The starting design is an 85-residue minibinder that rests its first strand and second helix against a largely helical patch of a bacterial DNA starvation/stationary phase protection protein.

Target: MKDLRTVTPGAVKVKTGVEAPEAVAEKLAEILSGTYDLLIRTHEVHWNIEGPMFYGVHMLTETQYGELFAATDELAERIRALGHLAPATPGALLDTDAKGTKAKAGAAAMITALKDRHEALSRACHEGITLAEDSGDPVTADMLTARSAAHEKAAWMLRSMAAG

Starting design: SSRADRLRLAMVFIEDGKFALLLKDDDEVVESVTMSADMDDDEFDRRVDAFIEAAKEEGANWPPEDVRKLAWLAWKDAQYLEANQ

On strand 1, the binder's L9, M11 and V12 lie along the target's W156, S160, M161 and G164, and the loop residue W62 also meets target W156. Helix 2 runs from a salt bridge between binder D66 and target K153, past the nonpolar contacts of its L70 and L73, to D77, Y80 and L81, which face the target's P52 to G56 stretch. All structures, and the effect of each sequence change, are inferred from computed predictions of the interface and are not measured. Every replacement is in the binder, and each candidate is compared with the baseline, the best design up to that point.

The first candidate, L9->K with D77->E, comes out far behind in the prediction and has no reliable placement on the target. L9 lies against target W156 and S160, where lysine would introduce a charge. D77 hydrogen-bonds to the backbone of target Y55 and G56, and glutamate may be too long to preserve that geometry.

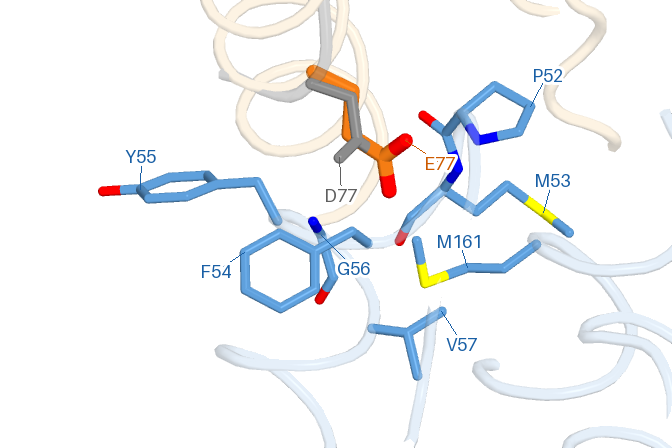
D77->E overlaid on the baseline pose near target P52 to V57, with the old side chain gray, the new one orange and target residues blue. Throughout, dashed lines are the polar contacts of just the one model drawn; a bond that most other predictions lack is treated as absent in the text.

For R8->Q with V67->I, the predicted effect is negative, and the binder's position becomes uncertain. Glutamine removes a positive charge near target R159, which might be expected to help, and V67 only grazes target W156. These contacts do not explain the result.

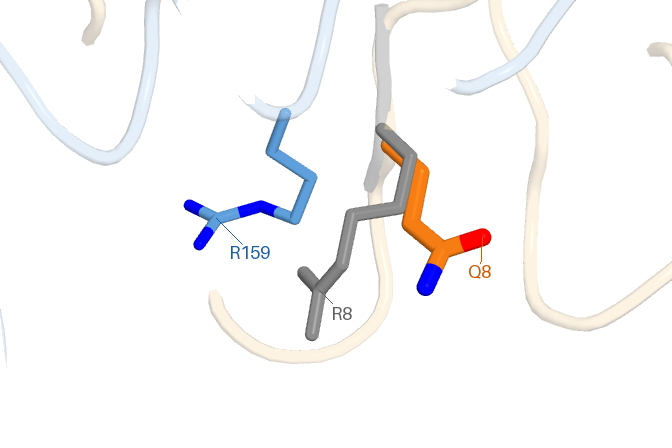
R8->Q overlaid on the baseline pose beside target R159.

W62->Y with L70->N falls far behind in the prediction, with no dependable pose. Both original residues contact target W156, and L70 also meets target M157. A smaller ring and a polar amide probably cover this hydrophobic surface less well.

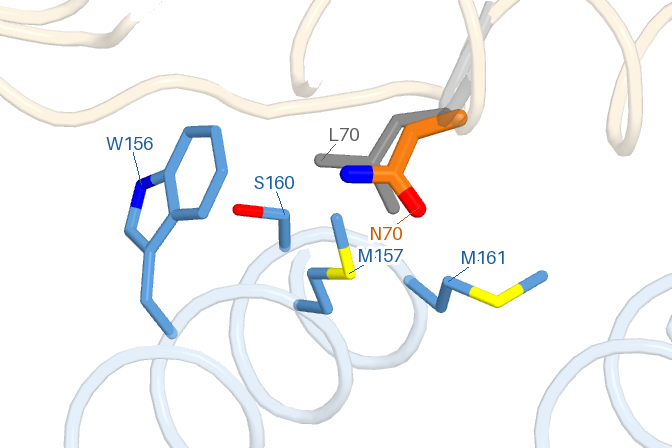
L70->N overlaid on the baseline pose, with target W156, M157, S160 and M161.

Pairing D66->E with V67->I has a strongly negative predicted effect and again leaves the placement unresolved. D66 sits against target K153, W156 and M157. Glutamate keeps the charge needed for the salt bridge, so its extra length, or the added bulk of isoleucine next door, may be responsible.

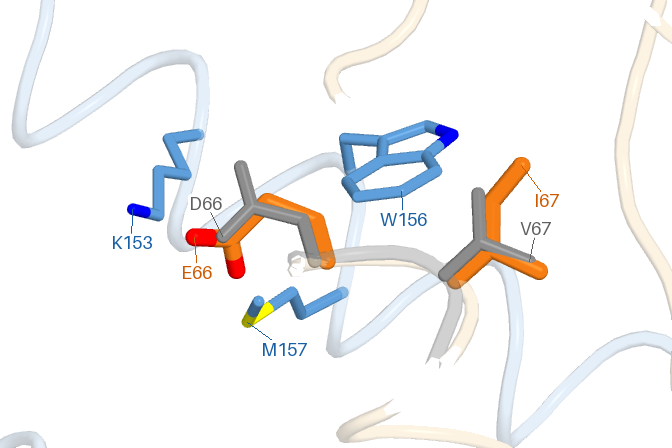
D66->E and V67->I overlaid on the baseline pose near target K153, W156 and M157.

The candidate with M11->L and D77->N comes out far ahead in the prediction. L11 keeps methionine's contact with target M161 and forms a backbone-to-backbone hydrogen bond with target S160. N77 retains the hydrogen bonds to the backbone of target Y55 and G56 and adds one to P52. Unlike aspartate, its amide can donate as well as accept, which plausibly suits this stretch of backbone. Binder F13 also reaches target P52, while L73 loses touch with target G56 and M161. Both replacements enter the baseline, though their separate contributions are unknown.

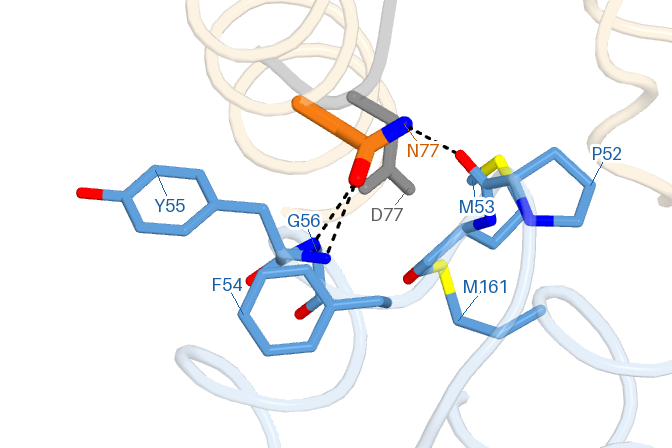
D77->N with target P52 to G56 and M161.

L9->Y with A74->Y lands far behind in the prediction and cannot be placed with confidence. L9 lies against target W156, and A74 only brushes target M53. Either site may lack room for a tyrosine ring and its hydroxyl.

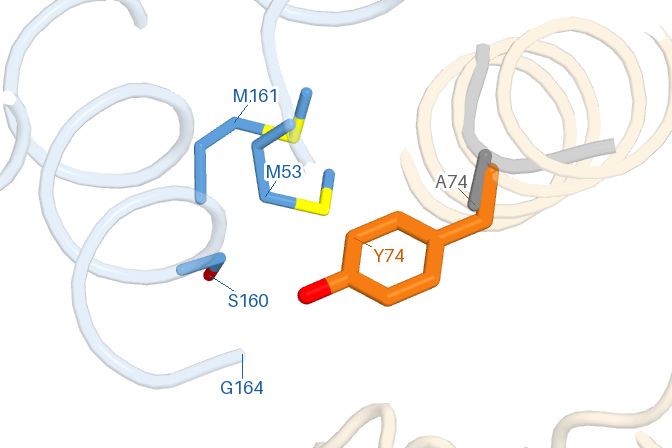
A74->Y with target M53, S160, M161 and G164.

The predicted effect of D66->S with K76->E is negative. S66 still touches target W156 but gives up K153 and M157, and with them the salt bridge. At position 76, glutamate leans on target Y55 where lysine met M59. The lost charge pairing is a likely cost, although it is not tested alone.

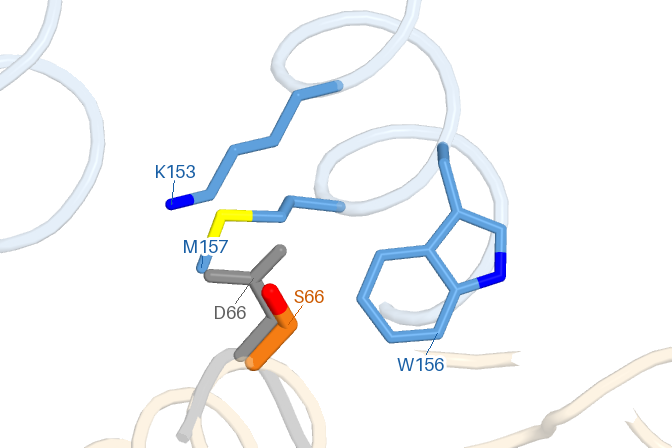
D66->S with target K153, W156 and M157.

L70->Y with N77->V puts the candidate far behind in the prediction, without a trustworthy pose. In the baseline, L70 nestles among target W156, M157, S160 and M161, a site that tyrosine may overfill. Valine's side chain cannot supply the hydrogen bonds that N77 makes to the target backbone.

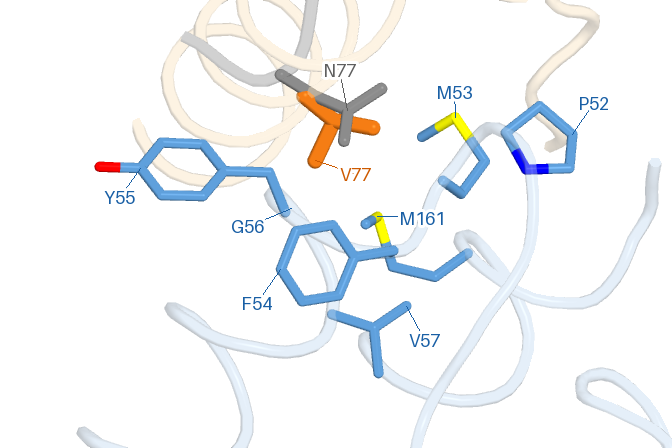
N77->V overlaid on the baseline pose, with target P52 to V57 and M161.

For A10->G with Y80->H, the predicted effect is strongly negative and no clear binding position emerges. Glycine removes the methyl group at a position touching target A163 and may loosen the strand. Histidine offers a smaller, more polar ring to target F54 and Y55 than tyrosine does.

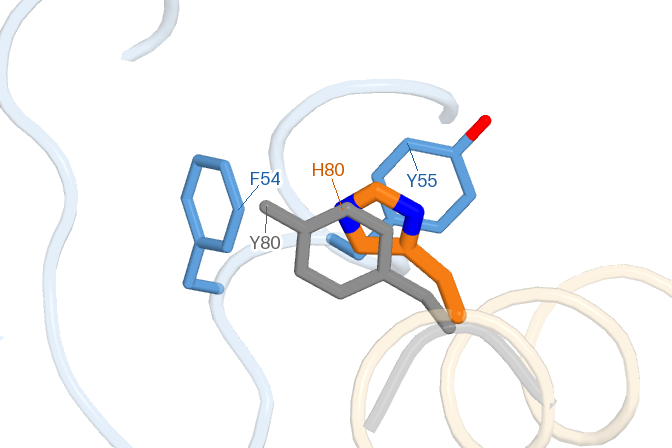
Y80->H overlaid on the baseline pose beside target F54 and Y55.

K69->E with L81->F comes out ahead in the prediction. E69 keeps lysine's contact with target M157 and forms a salt bridge with target K153, joining the one from binder D66. L81 only skims target P52, whereas the larger F81 ring settles against both P52 and F54. Better charge matching and fuller nonpolar contact may each contribute, and both replacements are carried forward.

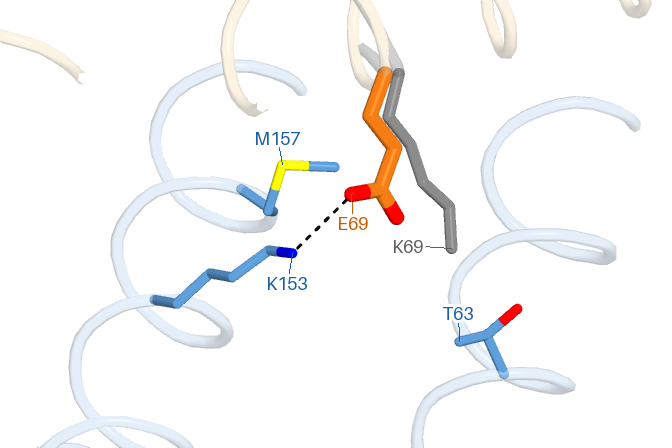
K69->E with target T63, K153 and M157.

Combining R8->Q with the reversal E69->K has a large negative predicted effect. Q8 makes only slight contact with target R159. K69 still meets target M157 but loses the salt bridge to K153, and binder F81 slips off target F54. This is consistent with a preference for acid at 69, although R8->Q also appears in an earlier candidate that falls behind.

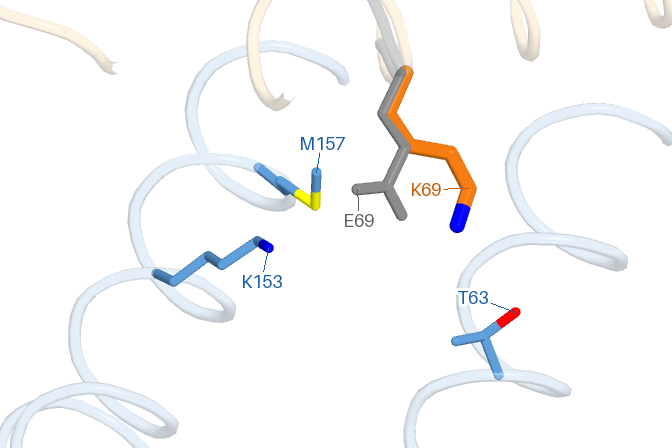
E69->K with target T63, K153 and M157.

E69->I with N77->D also finishes far behind in the prediction. Isoleucine preserves the contact with target M157 but cannot pair with K153. Aspartate keeps the hydrogen bonds to target Y55 and G56 and drops the one to P52. Binder L73 and F81 also lose their contacts with target M161 and F54, respectively. The paired losses support the inference that these polar interactions matter.

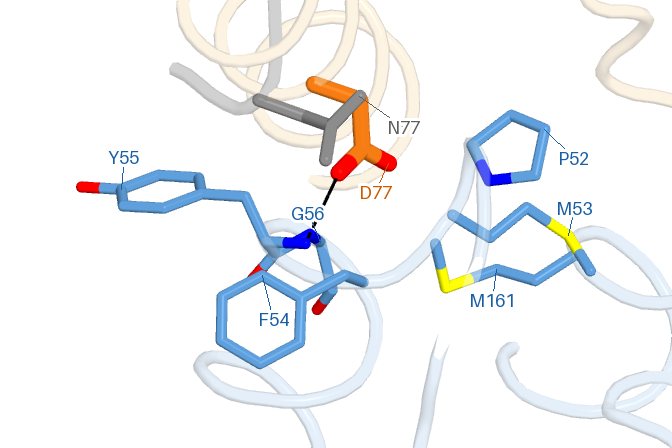
N77->D with target P52 to G56 and M161.

A74->S with K76->L comes out behind in the prediction. Serine loses alanine's light touch on target M53, while leucine contacts target Y55 as well as M59. Binder F19 gains target P52 and M53, but L70 and L73 both leave target M161, and L73 also leaves M59. Weaker packing along the middle of the helix may outweigh the gains.

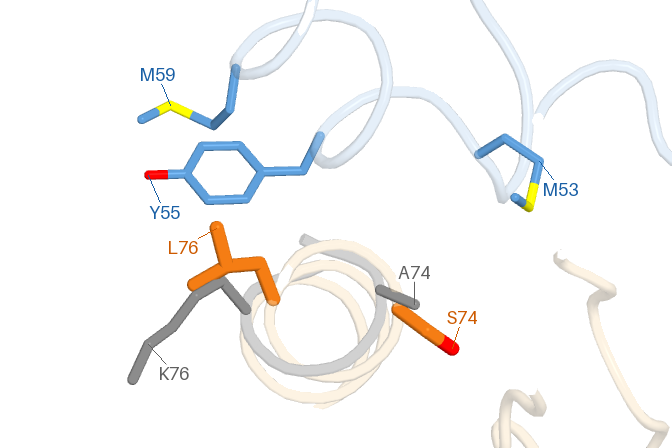
K76->L and A74->S with target M53, Y55 and M59.

The predicted effect of F13->Y with A74->L is positive. Y13 rests on target P52 as phenylalanine does, with no new contact to show for its hydroxyl. L74 turns a marginal contact with target M53 into firm packing, which suggests that it fills spare room. Along the strand, binder L11 gains contact with target M53 and V12 with G164, while R8 no longer sits close to target R159. Binder L9 loses its hydrogen bond to target S160, and L70 leaves M161. The pair joins the baseline.

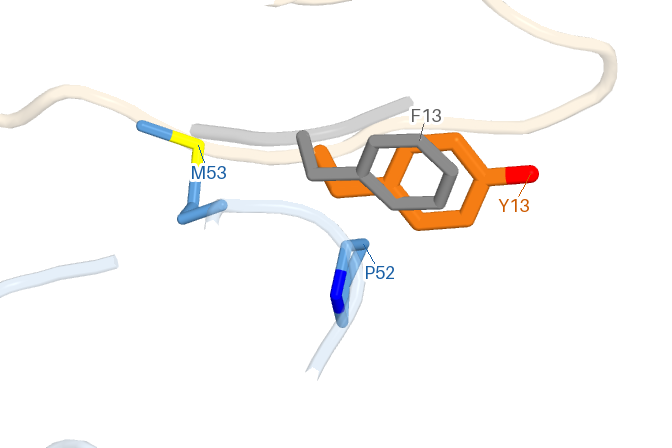
F13->Y with target P52 and M53.

F19->L with D66->E ends up far behind in the prediction. On strand 2, F19 covers target P52 and M53, whereas leucine scarcely reaches M53. E66 remains against target K153 and W156 but forms no salt bridge. This second setback involving glutamate at 66 suggests that reach matters as well as charge.

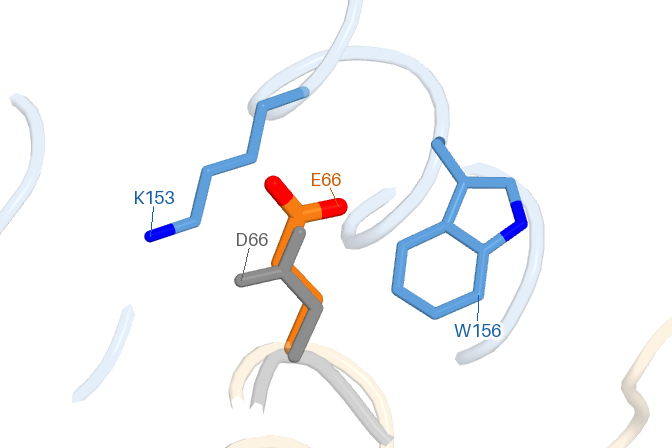
D66->E with target K153 and W156.

For L74->F with Y80->M, the predicted effect is strongly negative. F74 still contacts target M53, but binder W72 loses target M59 and L73 loses M161, perhaps because the ring crowds the interface. M80 keeps target Y55 and gives up F54, so this aromatic pair is less well covered.

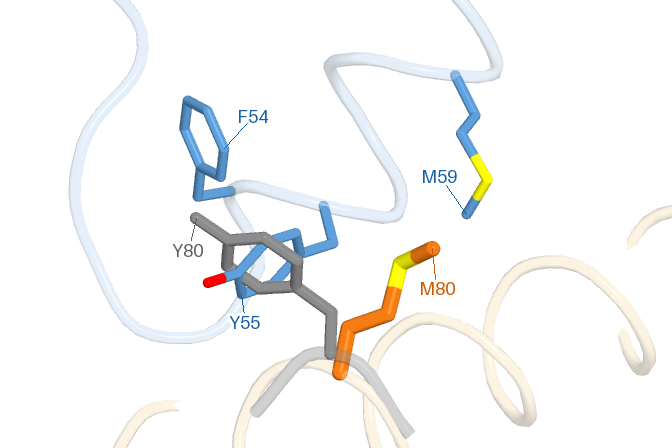
Y80->M with target F54, Y55 and M59.

The best design overall carries M11->L, F13->Y, K69->E, A74->L, D77->N and L81->F. It comes out far ahead of the start in the prediction, and its interface is modelled with confidence.

Final design: SSRADRLRLALVYIEDGKFALLLKDDDEVVESVTMSADMDDDEFDRRVDAFIEAAKEEGANWPPEDVRELAWLLWKNAQYFEANQ

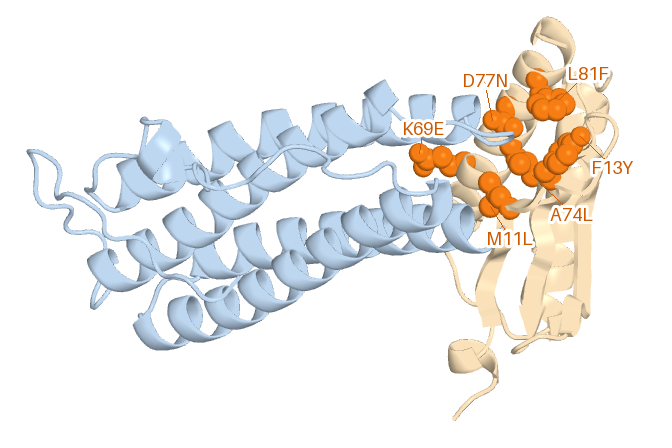
The whole final complex, with the target pale blue, the binder pale orange and the side chains that differ from the start as orange spheres.

The predictions favor a mostly nonpolar binding face with a few closely fitted polar groups, though every replacement is made in a pair and preferences at single positions remain inferences. The target's W156, M157, S160 and M161 are best covered by leucines at binder positions 9, 11, 70 and 73, with tryptophan at 62 and a backbone hydrogen bond from L11 to target S160. Target M53 suits a medium-sized aliphatic residue at 74. Target P52, F54 and Y55 are matched by aromatic rings at binder positions 13, 19, 80 and 81. Among the polar contacts, the predictions favor asparagine at 77, bonded to the backbone of target P52, Y55 and G56, and acids on both sides of the helix turn facing target K153: aspartate at 66 and glutamate at 69.

The changes to avoid, on these predictions, are charged or polar side chains and bulky rings at 9 and 70, rings or serine at 74, smaller side chains at 19 and 80, and an acid or valine at 77. Removing either acid or lengthening the one at 66 is also disfavored. Binder R8, A10, V67 and K76 are best left as they are, since every candidate that alters them comes out behind.